Mutating a nanobody against a bacterial ketopantoate reductase domain

The target is a bacterial ketopantoate reductase C-terminal domain-containing protein.

Target sequence: MAVRVSDDIQAELWEKFVFISALSAACGLARAPIGAVRDAPLGEELIRRAVAEVAAVARARGIALSSSPDRVVERILGLDPALRPSFLLDLERGGPTELDVLSGTVSRLGAEEGVATPVHDTAWTAFSAATVA

Starting nanobody, numbered sequentially like the target: QVQLVESGGGLVQAGGSLRLSCAASGRTSDILNMGWFRQAPGKERDIVAAIYIIDGYLYYADSVKGRFTISRDNAKNTVYLQMNSLKPEDTAVYYCNAVVFDESGPSLVNSWGQGTQVTVSS

Predicted starting complex, target first:
Amino acid sequence: MAVRVSDDIQAELWEKFVFISALSAACGLARAPIGAVRDAPLGEELIRRAVAEVAAVARARGIALSSSPDRVVERILGLDPALRPSFLLDLERGGPTELDVLSGTVSRLGAEEGVATPVHDTAWTAFSAATVA
Amino acid sequence: QVQLVESGGGLVQAGGSLRLSCAASGRTSDILNMGWFRQAPGKERDIVAAIYIIDGYLYYADSVKGRFTISRDNAKNTVYLQMNSLKPEDTAVYYCNAVVFDESGPSLVNSWGQGTQVTVSS
């Protein structure tokens, strides 16, 4: 059996993408570090939904993720509560941000694959509108 | 760590063309997007164009749409910027950029090249 090297490399990139895009969407929408997000009403549910959306897009693209959505959520909730992803600093400065790259990518692929991505759709709109102002 | 080396800058008359290249080396499998920024003297560094690795999406600043084209040679981890119909206001130092997953934390980091001068004379 031939090793599917391209699938393994793509899966590793997607594992990182699931984690960072969900974290970035949640913190970006809240304009807050992860501790404040997870402790807010429905904060853990927001994170869970954000992870589930990206994981579903990955599955629709045929990516074999090794980490379950629940494990990704646990990793995010276990982060240093003061942690601010780098995009949050860019968003506060009002310039172009990696959030368009992350949430925009999730939303575009979701539409292509017929996968609902409402958290990421909302994040993409919010980030795009903020950079226009 | 990702290292970026630009080439292809120079002096050209208005209406002319240049092609910039940026070769990436190091941990290139962690690159999310690559692109070009430019900085004129006394001004802030502005995005020019970018290519997103996950889905192949192309971004262009309004000021360069229709004149500049970004492309990528996946096998060589190299991106190109074809600059046509150049104007004096395109004069700047052009920097290659890569957005890369940070191994030390759950974040993204920017990698930058040293820059290549583009000068468009009227």

All structures and effects on binding described here are computed estimates, and none has been tested by experiment.

If the binder undergoes D to I at position 55 and P to H at position 106, its complex with the target is predicted to form far less readily. In CDR2, D55 makes a salt bridge with target R108, which isoleucine cannot supply. In CDR3, P106 rests against the target's hydrophobic F19, L79 and L83, where histidine may be too bulky or polar. The mutant has no reliable modeled position, so neither explanation can be checked.

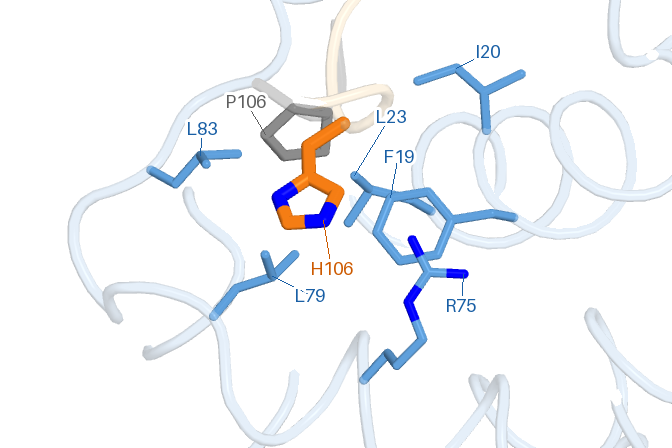
P to H at binder position 106, with the old side chain in gray, the new one in orange and target residues, including F19, L79 and L83, in blue. In every panel, a dashed line is a polar contact in that particular model; a bond that most other predictions lack is treated as absent in the text.

With L to Y at position 32 and F to D at position 101, affinity will probably decrease sharply. Binder L32, in CDR1, only grazes target F17 and L102, while F101, in CDR3, lies against target L13, K16, F17 and I20. No dependable complex emerges. Trading an aromatic ring for a charge on this largely nonpolar surface is a plausible cause, though the tyrosine may contribute.

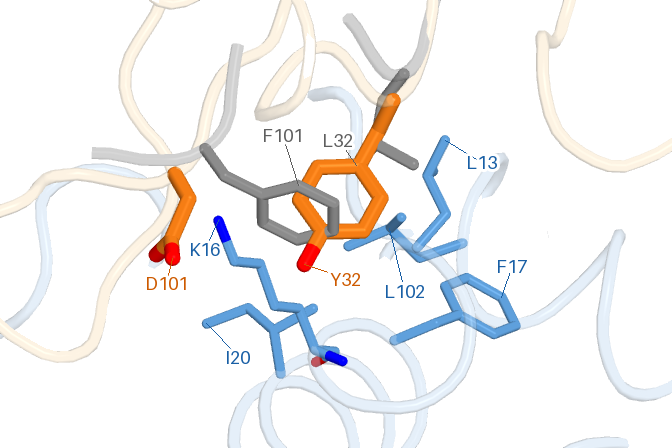
L to Y at position 32 and F to D at position 101, with target L13, K16, F17, I20 and L102.

The binder with L to K at position 32 should bind much less avidly than the running best, still the starting design. Again the model cannot place it with confidence. Although leucine makes little contact, its target neighbors F17 and L102 are hydrophobic, and a charged amine probably pays heavily for shedding water beside them.

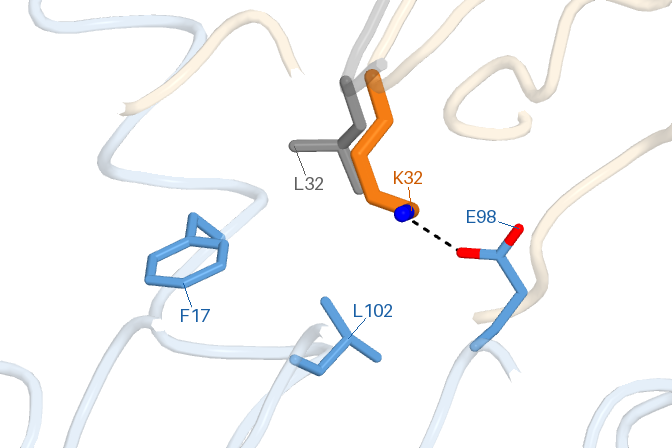
L to K at position 32, with target F17, E98 and L102.

For the mutant with G to R at position 105, binding probably improves, and it becomes the running best. This CDR3 glycine has no stable target contact, and the arginine merely brushes target L83, so direct contact explains little. Elsewhere, binder E103 gains a salt bridge with target R75, and binder L32 settles against target L13. Binder F101 leaves target L13 and F17 for F19, while binder V99 loses target E98. Replacing a flexible glycine may favor a different loop shape.

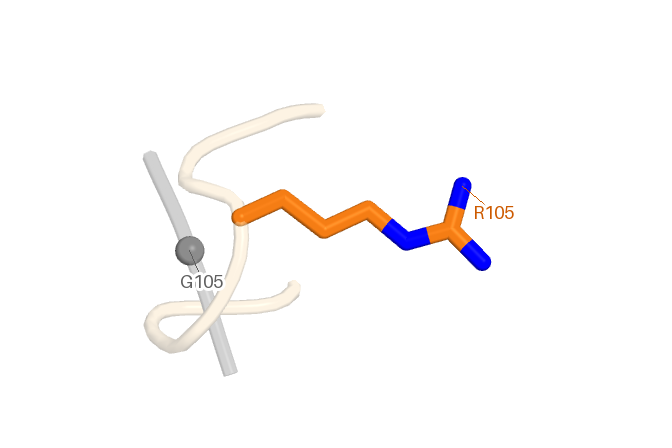
G to R at position 105, with no target residue near enough to be drawn.

With P to A at position 106, predicted affinity stays about where it is, and proline is retained. Alanine keeps the contacts with target F19 and L83 but loses L79, while binder Y52 picks up target R108. A small nonpolar side chain seems sufficient here.

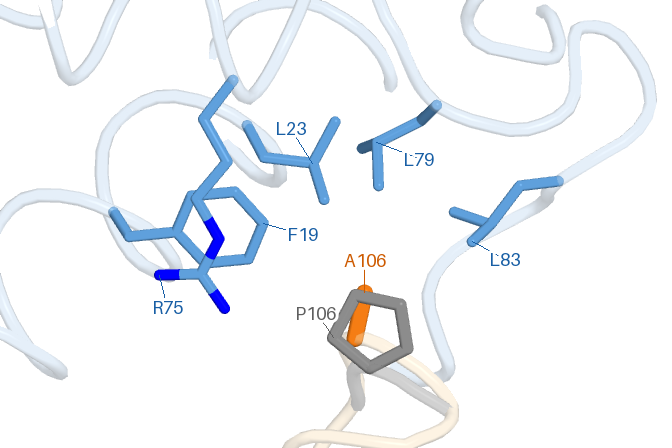
P to A at position 106, with target residues including F19, L79 and L83.

If D changes to V at position 55, the complex is expected to form less readily. Valine still touches target L109 but gives up T105 and the salt bridge with R108, and binder Y57 also loses that arginine. New hydrogen bonds from binder S29 to target E12 and K16 apparently do not compensate. Aspartate stays.

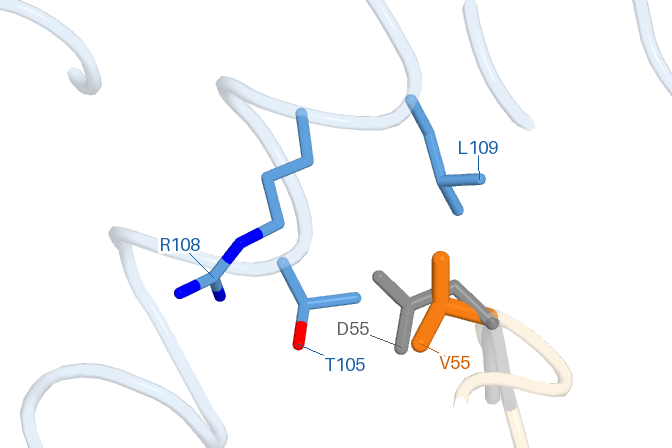
V in place of D at position 55, with target T105, R108 and L109.

In the event of S to G at position 107, affinity will probably stay put. The serine only skims target I20, and glycine makes similarly faint contact with target I20 and S86. The hydroxyl appears to contribute little, and the running best is unchanged.

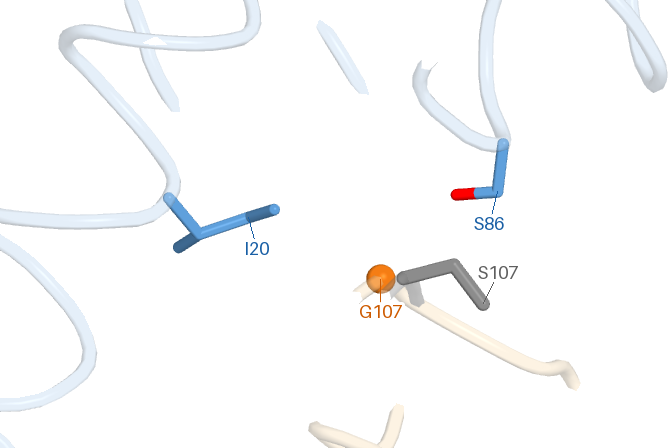
S to G at position 107, with target I20 and S86.

The binder with I to Y at position 54 should bind far less avidly than the running best. This CDR2 isoleucine nestles against target L13, W14, F17 and T105. Tyrosine keeps the hydrophobic partners and adds a hydrogen bond to the L13 backbone, but loses T105, and binder L32 moves from target L13 to V101. The larger ring may fit poorly enough to outweigh its new bond, so isoleucine remains.

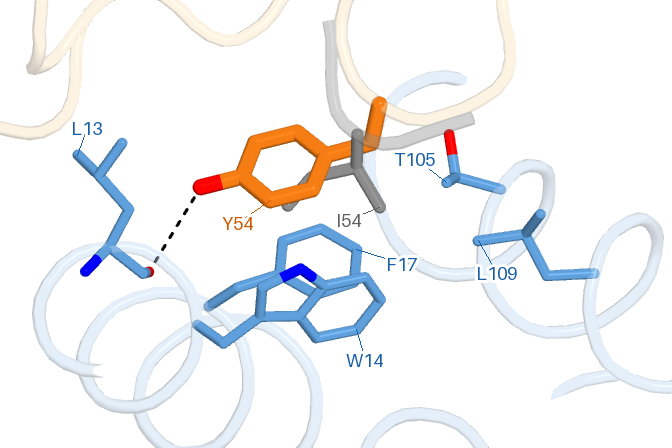
I to Y at position 54, with target residues including L13, W14, F17 and T105.

For L to M at position 32 together with L to H at position 108, binding probably deteriorates greatly. Methionine trades target L13 for F17 and I20. Binder L108, in CDR3, lies against target I20, E98 and L102, whereas histidine meets F87 and bonds to S86 through the backbone. The nanobody shifts, breaking the bridge between its E103 and target R75. Losing the leucine's hydrophobic fit could be responsible, but the mutations cannot be separated, and neither is kept.

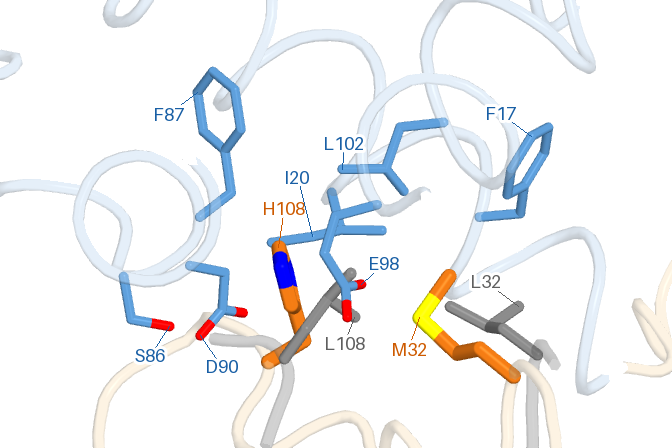
L to H at position 108 and L to M at position 32, with target residues including F17, I20, S86, F87 and L102.

With Y to V at position 52, D to L at 55, Y to N at 57 and L to S at 108, computed affinity falls steeply, and the set is dropped. The original Y52 touches target V101, D55 and Y57 engage target R108, and binder L108 covers target I20 and L102. The mutant finds no convincing placement, perhaps because it sheds a salt bridge and much nonpolar surface at once.

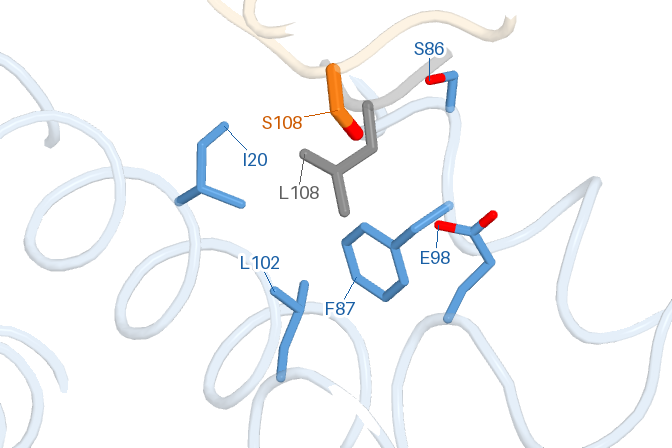
L to S at position 108, with target residues including I20, E98 and L102.

If the running best undergoes D to I at position 55 alone, the modeled complex forms far less readily. Isoleucine makes contact with target T105, R108 and L109, so the site is filled, but the salt bridge is gone. Together with the valine result, this suggests that the negative charge is what matters. This mutation could also account for the first mutant's outcome, leaving histidine at 106 unjudged.

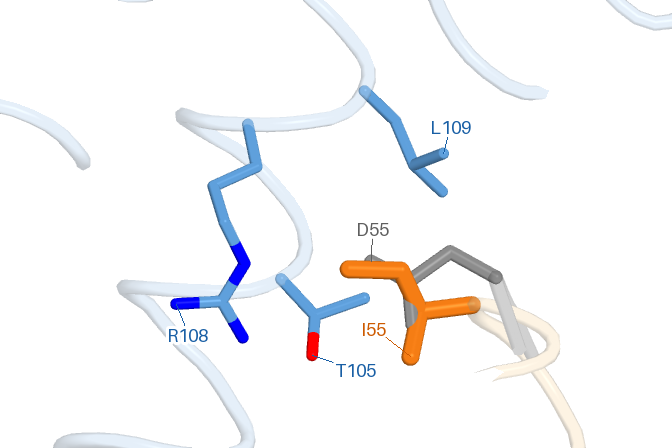
D to I at position 55, with target T105, R108 and L109.

With L to F at position 32 and N to R at position 33, affinity will probably increase, and both are carried forward. Where leucine touches target L13, phenylalanine spreads across L13, K16, F17, I20 and L102. Arginine rests on target V101 as asparagine did, and binder L108 now reaches that valine too. The contacts point toward the ring filling a hydrophobic patch, although its effect is not isolated from the arginine's.

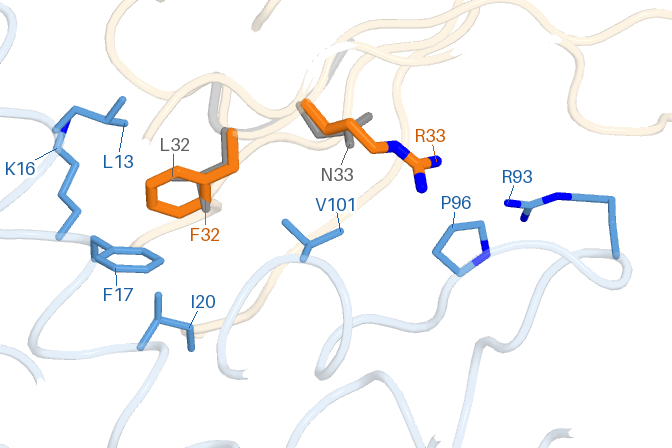
L to F at position 32 and N to R at position 33, with target residues including L13, K16, F17, I20 and V101.

The binder with T to I at position 28, Y to G at 52, L to T at 58 and V to K at 99 should bind more avidly than the running best, and replaces it. Positions 28 and 58 have no lasting target contact before or after. Y52 hydrogen bonds to target D100 and leans on D100 and V101, whereas glycine hardly reaches V101. Lysine exchanges valine's contact with target V101 for a salt bridge with E98. Binder S29 also gains hydrogen bonds to target E12 and K16, while binder F32 and L108 lose target L102 and V101, respectively. The new charge pair may help, but credit belongs to the whole set.

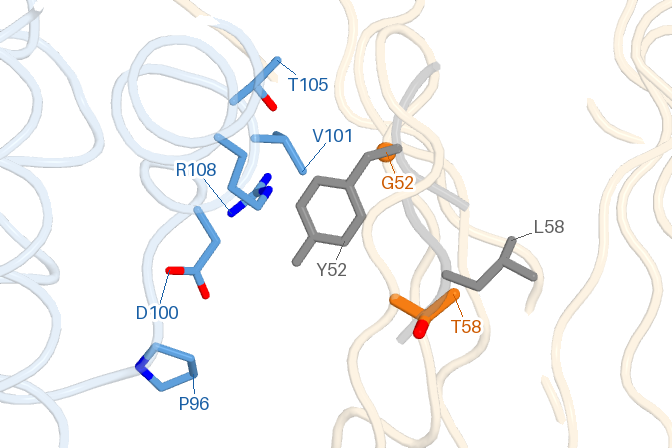
Y to G at position 52 and L to T at position 58, with target residues including D100, V101 and R108.

For Y to N at position 57 with F to Q at position 101, binding probably deteriorates, and neither is adopted. Asparagine keeps the tyrosine's contact with target R108 but loses D100. Glutamine keeps the phenylalanine's contact with target K16 but loses F19 and I20. As with aspartate earlier, a polar residue at binder position 101 seems ill suited to this surface, though neither change appears alone.

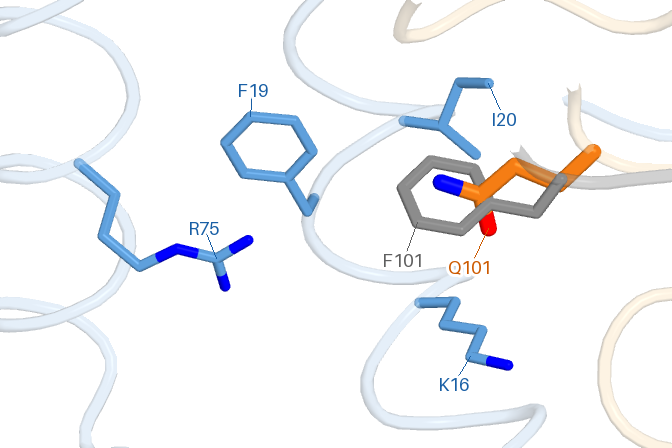
F to Q at position 101, with target K16, F19, I20 and R75.

With F to Q at position 32, G to V at 52, K to R at 99 and E to R at 103, predicted affinity falls a long way, and the running best stands. Glutamine scarcely meets the patch that phenylalanine covers. Binder R103 loses the bridge to target R75 and sits near the like-charged target K16. The nanobody repositions, with its V52 against target L99 and its R99 pairing with target D90 and D100 instead of E98. These new pairs apparently cannot offset the lost packing and reversed charge.

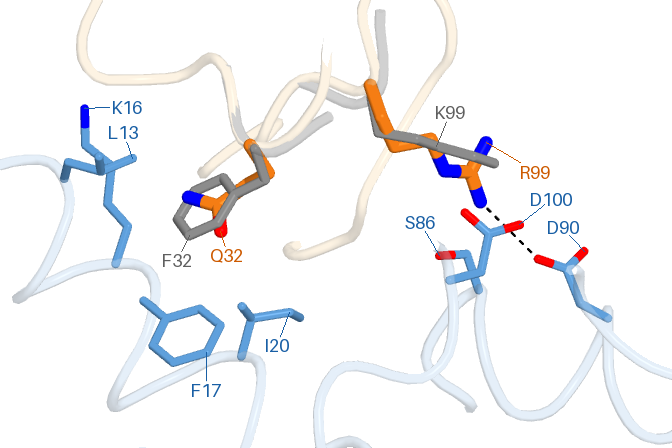
F to Q at position 32 and K to R at position 99, with target residues including L13, F17, I20, D90 and D100.

If the binder undergoes Y to D at position 57 and E to D at position 103, the complex should form about as readily, so neither is kept. D57 loses the tyrosine's contact with target D100 but gains a salt bridge with target R108, and D103 preserves the bridge to target R75. Binder D55 loses its hydrogen bond to target T105, while binder F32 regains target L102. Gains and losses may simply cancel.

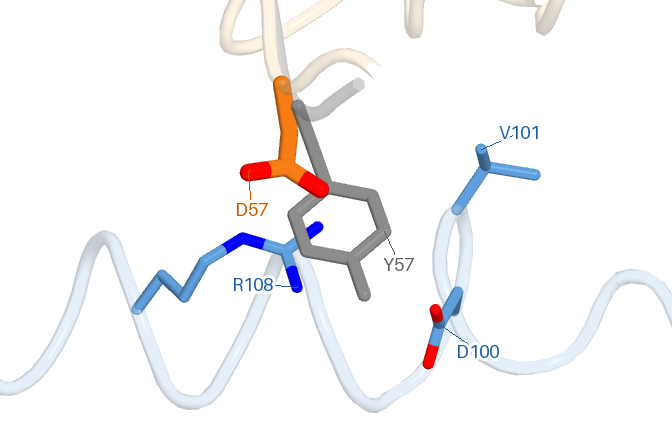
Y to D at position 57, with target D100, V101 and R108.

The best design overall carries I28, F32, R33, G52, T58, K99 and R105. It has a confidently modeled interface and is predicted to bind far better than the starting nanobody.

Final sequence: QVQLVESGGGLVQAGGSLRLSCAASGRISDIFRMGWFRQAPGKERDIVAAIGIIDGYTYYADSVKGRFTISRDNAKNTVYLQMNSLKPEDTAVYYCNAKVFDESRPSLVNSWGQGTQVTVSS

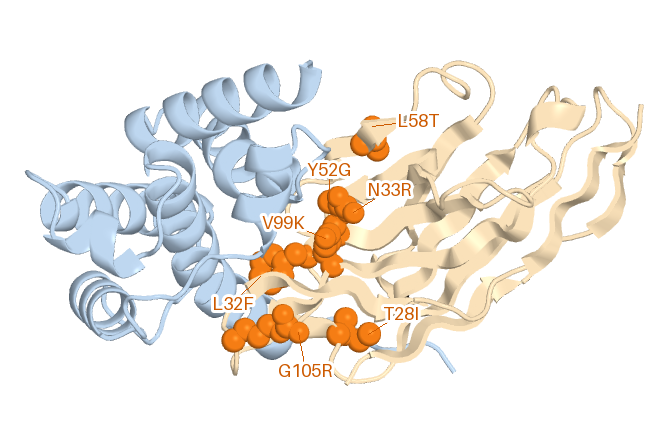
The whole final complex, with the target in pale blue, the binder in pale orange and side chains that differ from the start as orange spheres.

The predictions favor a binder that covers the target's hydrophobic helical surface with well-fitted nonpolar side chains: F32 over target L13, F17 and I20, I54 against target L13, W14 and F17, F101 on target F19 and I20, and L108 on target I20 and L102. A small residue, proline or alanine, serves at binder position 106. Around this core they favor complementary charges, most clearly binder D55 facing target R108. An acid at binder position 103 facing target R75 and a lysine at 99 facing target E98 also fit, though neither is assessed alone. They disfavor lysine at binder position 32, tyrosine at 54 and hydrophobic replacements at 55. On the weaker evidence of combined mutations, polar residues at 101 or 108 and a positive charge at 103 are also best avoided.